# Side-chain replacements in a minibinder for an Acetobacter methyltransferase

The starting design is a 70-residue helical minibinder that lays its third helix against a SAM-dependent methyltransferase from Acetobacter. All structures and binding outcomes here are computed, not measured.

Target sequence: MTPTHYGNFTENFVRELASLIGDRRVLEVYAGNGYLASLLRERGVDIIATSLLASHDGHALGMFHDVEEIEASDAVLIYASQSDILLMSWPTTSPNAFMCAGLWARLFPEKPIFFIGEMPNPAMGPFGGLPGCASDAFFDAIQTQEPLPGYVPRNILDRAVSITSFIPRSQDS

Starting binder: QRSRRPILTLALFDLFEDDDDDELLREAIEELAKDFGMSEDQRDLIVDILLELFRIFKESERRRRRRRRR

Along that helix, binder Ile46, Ile49, Leu50, Leu53, Phe54, Ile56 and Phe57 cover a largely nonpolar target surface that includes Leu77, Pro95, Phe98, Met99, Leu103 and Leu107. Binder Glu52 and Arg67 form salt bridges with target Arg106 and Asp136, respectively. From a binder loop, Phe36 and Met38 reach target Leu77, while Thr9 in the first helix hydrogen-bonds to target Asn96.

Each variant carries binder replacements and is compared with the working design, the best so far, which is initially this starting sequence.

## 1. P6T+I29Y+F57M+S60Y

This combination comes out about level in the prediction and is not kept. In the binder's opening loop, Thr6 reaches target Leu52 and Glu71 and makes a backbone hydrogen bond with Asp74, which proline only grazes. Tyr29 in the second helix just brushes target Met99. On the third helix, Met57 exchanges target Ser135 for Met99, and Tyr60 trades serine's hydrogen bond to the target Ala137 backbone for one to Asp140. The binder also shifts, so individual gains and losses cannot be separated.

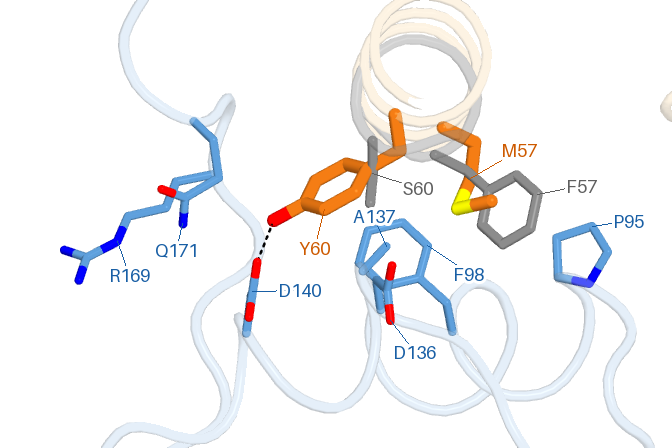
S60Y and F57M near target Pro95, Phe98, Ala137 and Asp140, with old side chains in gray, new ones in orange and target residues in blue. These views use one predicted model apiece and draw its polar contacts as dashes; only those that persist from model to model count as bonds in the text.

## 2. R68Q

R68Q leaves the prediction essentially unchanged, and the working design stays. Near the end of the third helix, binder Arg68 rests against target Phe127, whereas glutamine finds no lasting partner. Elsewhere, binder Phe13 gains target Met99 and binder Ile56 loses target Ser170. Arginine can lie favorably against an aromatic ring, but this contact appears dispensable.

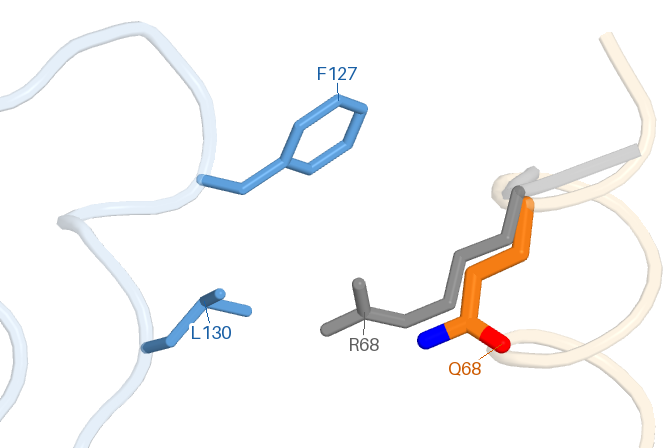
R68Q with target Phe127 and Leu130.

## 3. P6Q

With P6Q the prediction is roughly a tie, so proline remains. Either side chain in this binder loop only skims target Asp74, suggesting that glutamine's amide has little to do here. A salt bridge appears between binder Arg63 and target Asp172 without an evident net benefit.

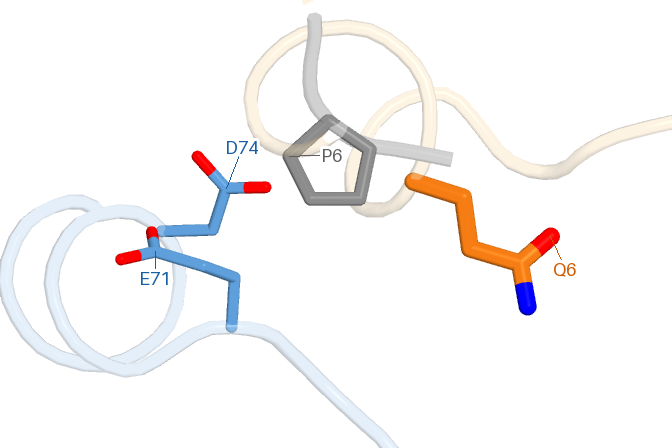
P6Q beside target Glu71 and Asp74.

## 4. I46Q+E52N+L53T+F57K

This variant comes out far behind in the prediction and is discarded. It cannot be placed reliably on the target, so only the old contacts offer guidance. Binder Ile46 touches target Leu77 and Leu107, binder Leu53 nestles among target Phe98, Met99, Gly102, Leu103 and Pro168, and binder Phe57 covers target Pro95 and Phe98.

Burying polar or charged groups against such surfaces costs them their contact with water. Binder Asn52 also lacks the charge for a salt bridge with target Arg106. Together the replacements probably dismantle the third helix's binding face, though none can be singled out.

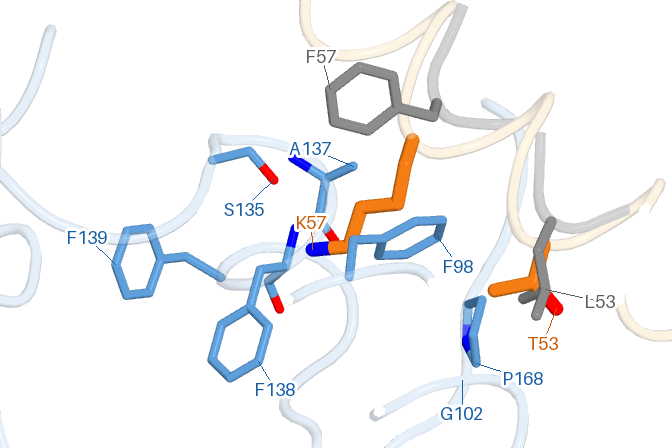
L53T and F57K laid onto the earlier design's pose, near target Phe98, Gly102, Ser135 and Pro168.

## 5. L12M

L12M makes no real difference to the prediction and is left out. Neither leucine nor methionine at this first-helix position holds a contact with the target, which fits a neutral exchange of similar nonpolar residues. Binder Ile56 again loses target Ser170 at no apparent cost.

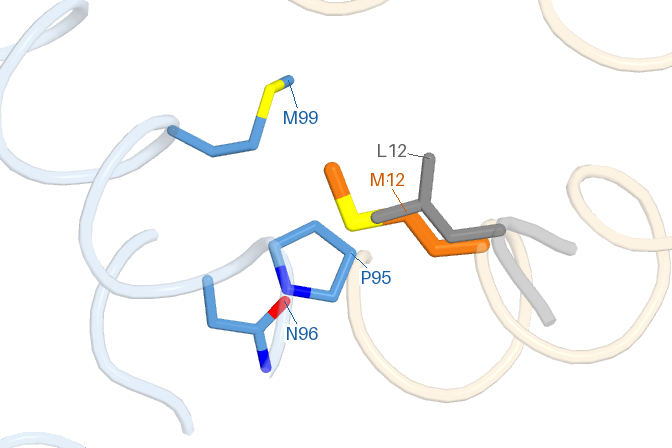
L12M with target Pro95, Asn96 and Met99.

## 6. R67V

The prediction puts R67V on a par with the working design, which is retained. Valine, late in the binder's third helix, still touches target Phe127 but cannot keep arginine's salt bridge to target Asp136. Other contacts adjust, with binder Phe57 reaching target Ala137 and binder Phe13 reaching target Met99. The bridge may be worth little, or these gains may offset its loss.

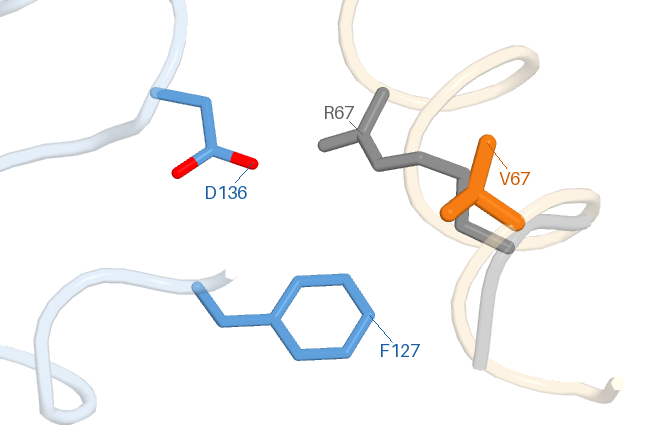
R67V beside target Phe127 and Asp136.

## 7. F36V

F36V comes out neither ahead nor behind and is not carried forward. The phenylalanine in this binder loop lies against target Asp74, Leu77 and Ile78, and the shorter valine loses those contacts. The contacts do not explain the tie, a reminder that touching the target need not mean contributing much to predicted binding.

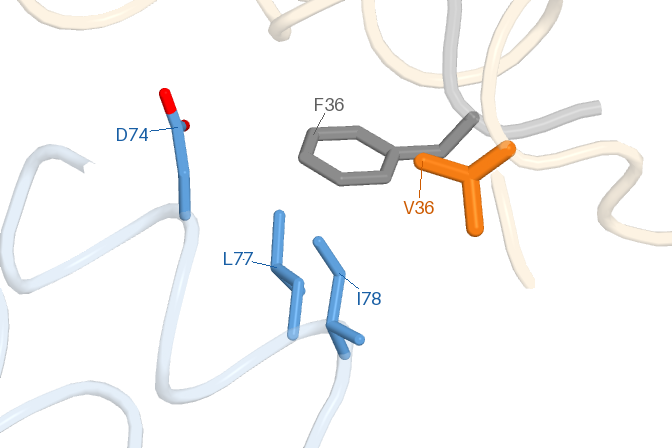
F36V with target Asp74, Leu77 and Ile78.

## 8. I7Y+L10Q+I46V+I56V

This set comes out ahead in the prediction and becomes the working design. Binder Ile7 and Leu10 have no lasting target partners. Their replacements do: Tyr7 in the opening loop lies against target Leu52 and Glu71, and Gln10 in the first helix makes a backbone hydrogen bond with Glu71. Binder Leu8 and Thr9 also gain backbone hydrogen bonds with target Glu71, as does Leu8 with target Asp74.

On the third helix, Val46 keeps target Leu77 but loses Leu107, while Val56 keeps isoleucine's partners. A plausible reading is that the start of the first helix becomes an additional anchor, since the free backbone NH groups at a helix's beginning suit acidic partners. This variant alone cannot assign the credit.

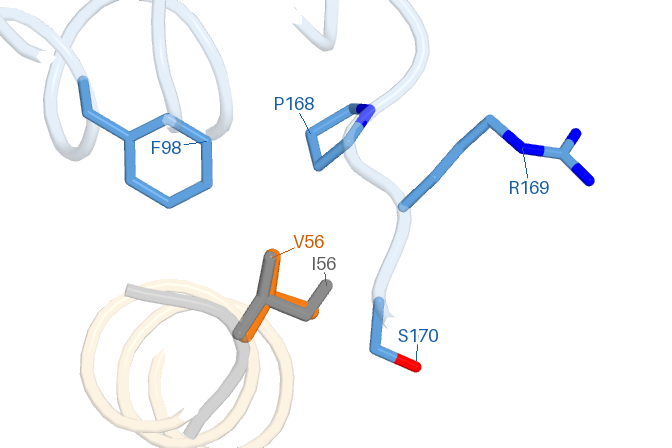
I56V among target Phe98, Pro168, Arg169 and Ser170.

## 9. R64N

Against the new working design, R64N is predicted to be about even and is not adopted. Binder Arg64 on the third helix only grazes target Asp136, while asparagine sits against it and forms a hydrogen bond. Binder Arg63 also gains a salt bridge with target Asp140. Such polar contacts may add little because water competes for the same groups.

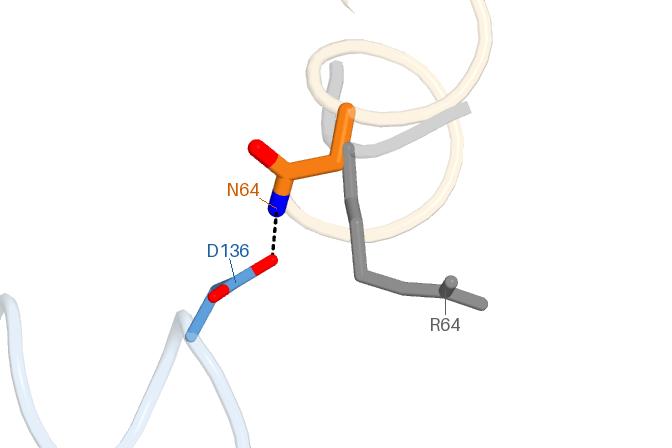
R64N beside target Asp136.

## 10. F57M

On its own, F57M comes out behind in the prediction, so phenylalanine stays. Its ring on the binder's third helix spans target Pro95, Phe98, Ser135 and Ala137. Methionine keeps Pro95 and Phe98 and adds Met99, but leaves Ser135 and Ala137. Binder Leu8 and Thr9 also lose their backbone hydrogen bonds with target Glu71, although Thr9 gains a different hydrogen bond to it.

A broad, rigid ring may seat the binder better than a flexible chain. In variant 1, the accompanying replacements or the absence of the first-helix anchor could have hidden this cost.

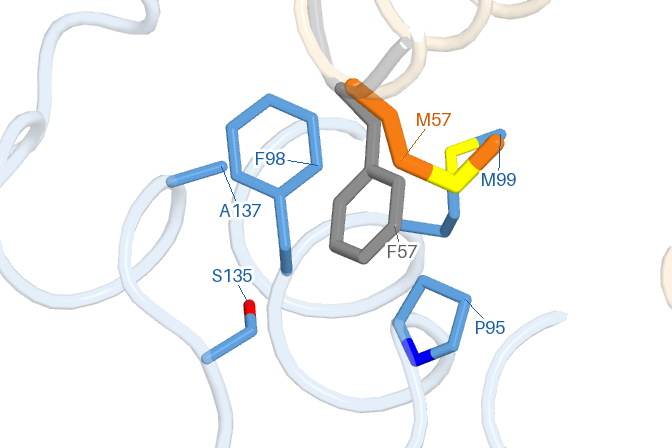
F57M with target Pro95, Phe98, Met99, Ser135 and Ala137.

## 11. Y7I+F13E+F36L+F57Y

The prediction places this variant behind, and it is dropped. Binder Ile7 gives up tyrosine's contacts with target Leu52 and Glu71. In the first helix, charged Glu13 loses phenylalanine's hold on nonpolar target Pro95 and Met99. Binder Leu36 loses target Asp74, and binder Tyr57, though still aromatic, loses target Ser135 and Ala137.

The backbone hydrogen bonds from binder Leu8 and Thr9 disappear too. New contacts from binder Leu32 and Met38 to target Leu77 apparently do not compensate, but the loss cannot be traced to one replacement.

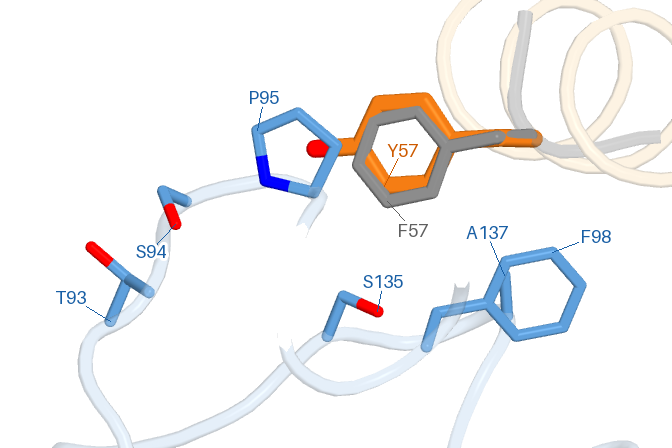
F57Y near target Pro95, Phe98, Ser135 and Ala137.

## 12. V46I

Restoring isoleucine with V46I falls behind in the prediction, so valine is kept. Both side chains touch target Leu77 from the third helix. The visible difference lies elsewhere: binder Leu8 and Thr9 lose their backbone hydrogen bonds with target Glu71, and Thr9 bonds to it differently while leaving target Pro95. The extra bulk may alter how the first helix sits. This reversal suggests that I46V contributes to the gain in variant 8.

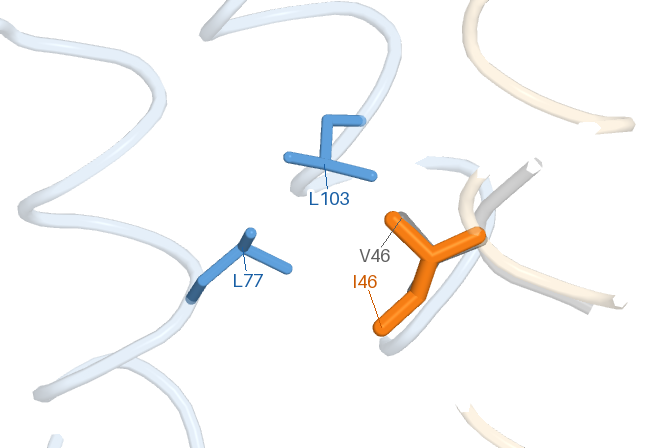
V46I with target Leu77 and Leu103.

## 13. L15F

L15F comes out ahead in the prediction and joins the working design. Neither residue at this first-helix position makes a lasting target contact, so the interface does not explain the gain. The larger ring might improve packing within the binder, but that is conjecture.

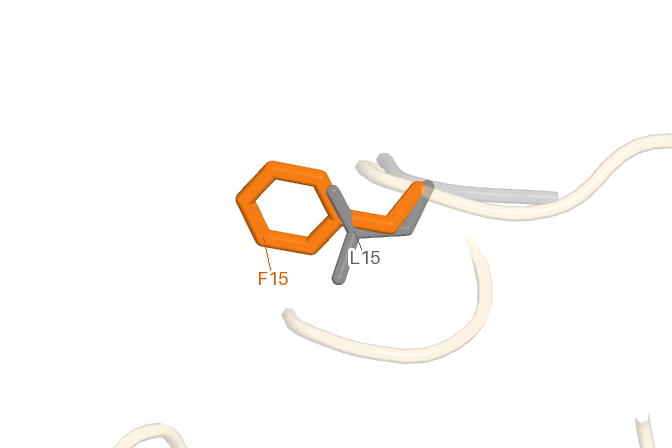
L15F, with no target residue close enough to be drawn.

## 14. F57M

In the working design that now carries Phe15, F57M comes out far behind in the prediction and is rejected. Methionine touches target Pro95 and Phe98 but again loses Ser135 and Ala137. Binder Tyr7 also loses target Ile70 and Asp74, and binder Thr9 swaps its backbone hydrogen bond with target Glu71 for another kind. As in variant 10, the ring seems to support both local packing and the first-helix anchor.

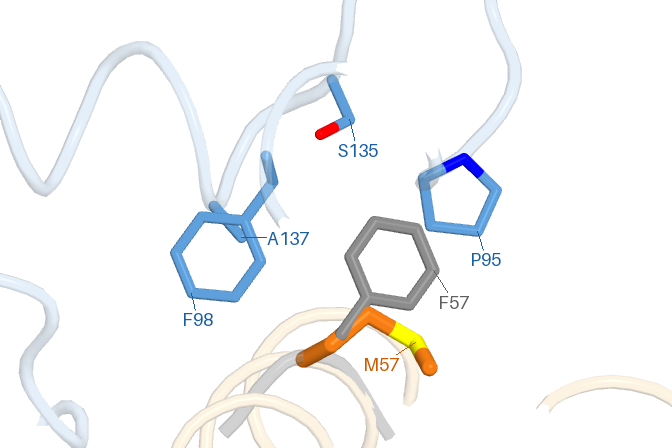
F57M beside target Pro95, Phe98, Ser135 and Ala137.

## 15. L8I+T9G+F57M+R68E

These replacements land far behind in the prediction, leaving the working design unchanged. Binder Ile8 keeps only the backbone hydrogen bond with target Asp74. Binder Gly9 merely brushes target Glu71, whereas threonine hydrogen-bonds with Glu71 and Ser73 and touches Pro95, Asn96 and Met99. Binder Gln10 loses its bond to target Glu71 as well.

On the third helix, Met57 again leaves target Ser135 and Ala137, and Glu68 loses target Phe127. Glycine may loosen the first helix, but F57M alone already carries a large penalty, so the others' shares are unknown.

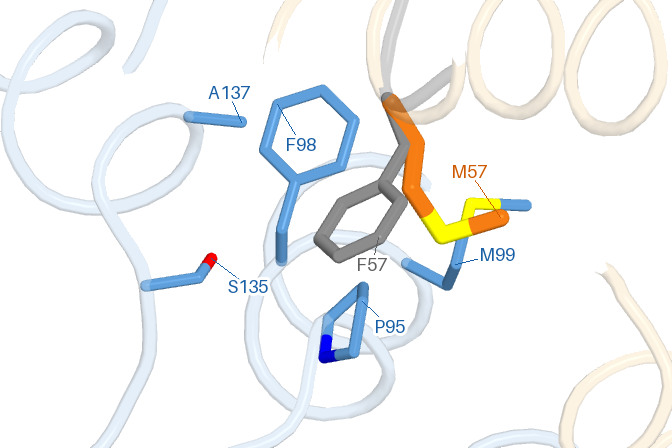
F57M among target Pro95, Phe98, Met99, Ser135 and Ala137.

## The final design and what the target favors

The best design is variant 13, which carries I7Y+L10Q+L15F+I46V+I56V. It comes out far ahead of the start in the prediction, and its interface is modelled with confidence.

Final binder: QRSRRPYLTQALFDFFEDDDDDELLREAIEELAKDFGMSEDQRDLVVDILLELFRVFKESERRRRRRRRR

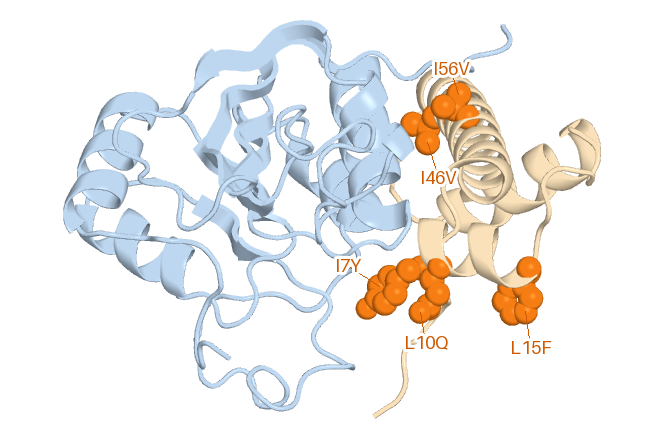
The final complex, with the target in pale blue, the binder in pale orange and side chains that differ from the start as orange spheres.

The predictions favor a nonpolar third-helix face, with binder Ile49, Leu50, Leu53 and Val56 covering the target surface around Phe98 and Leu103, flanked by binder Glu52 pairing with target Arg106. Single replacements give the clearest binder preferences: phenylalanine over methionine at 57, valine over isoleucine at 46 and, away from the interface, phenylalanine over leucine at 15.

They also favor an anchor from the backbone of binder residues 8 to 10 onto target Glu71 and Asp74. The binder's aromatic Tyr7 and Phe13 and small, polar Thr9 accompany it, though these are tested only in combinations. Changes at binder positions 6, 12, 36, 64, 67 and 68 make little difference when tried alone. For predicted binding, avoid making the third helix's nonpolar face polar, giving up Phe57, or disturbing the backbone hydrogen bonds with target Glu71.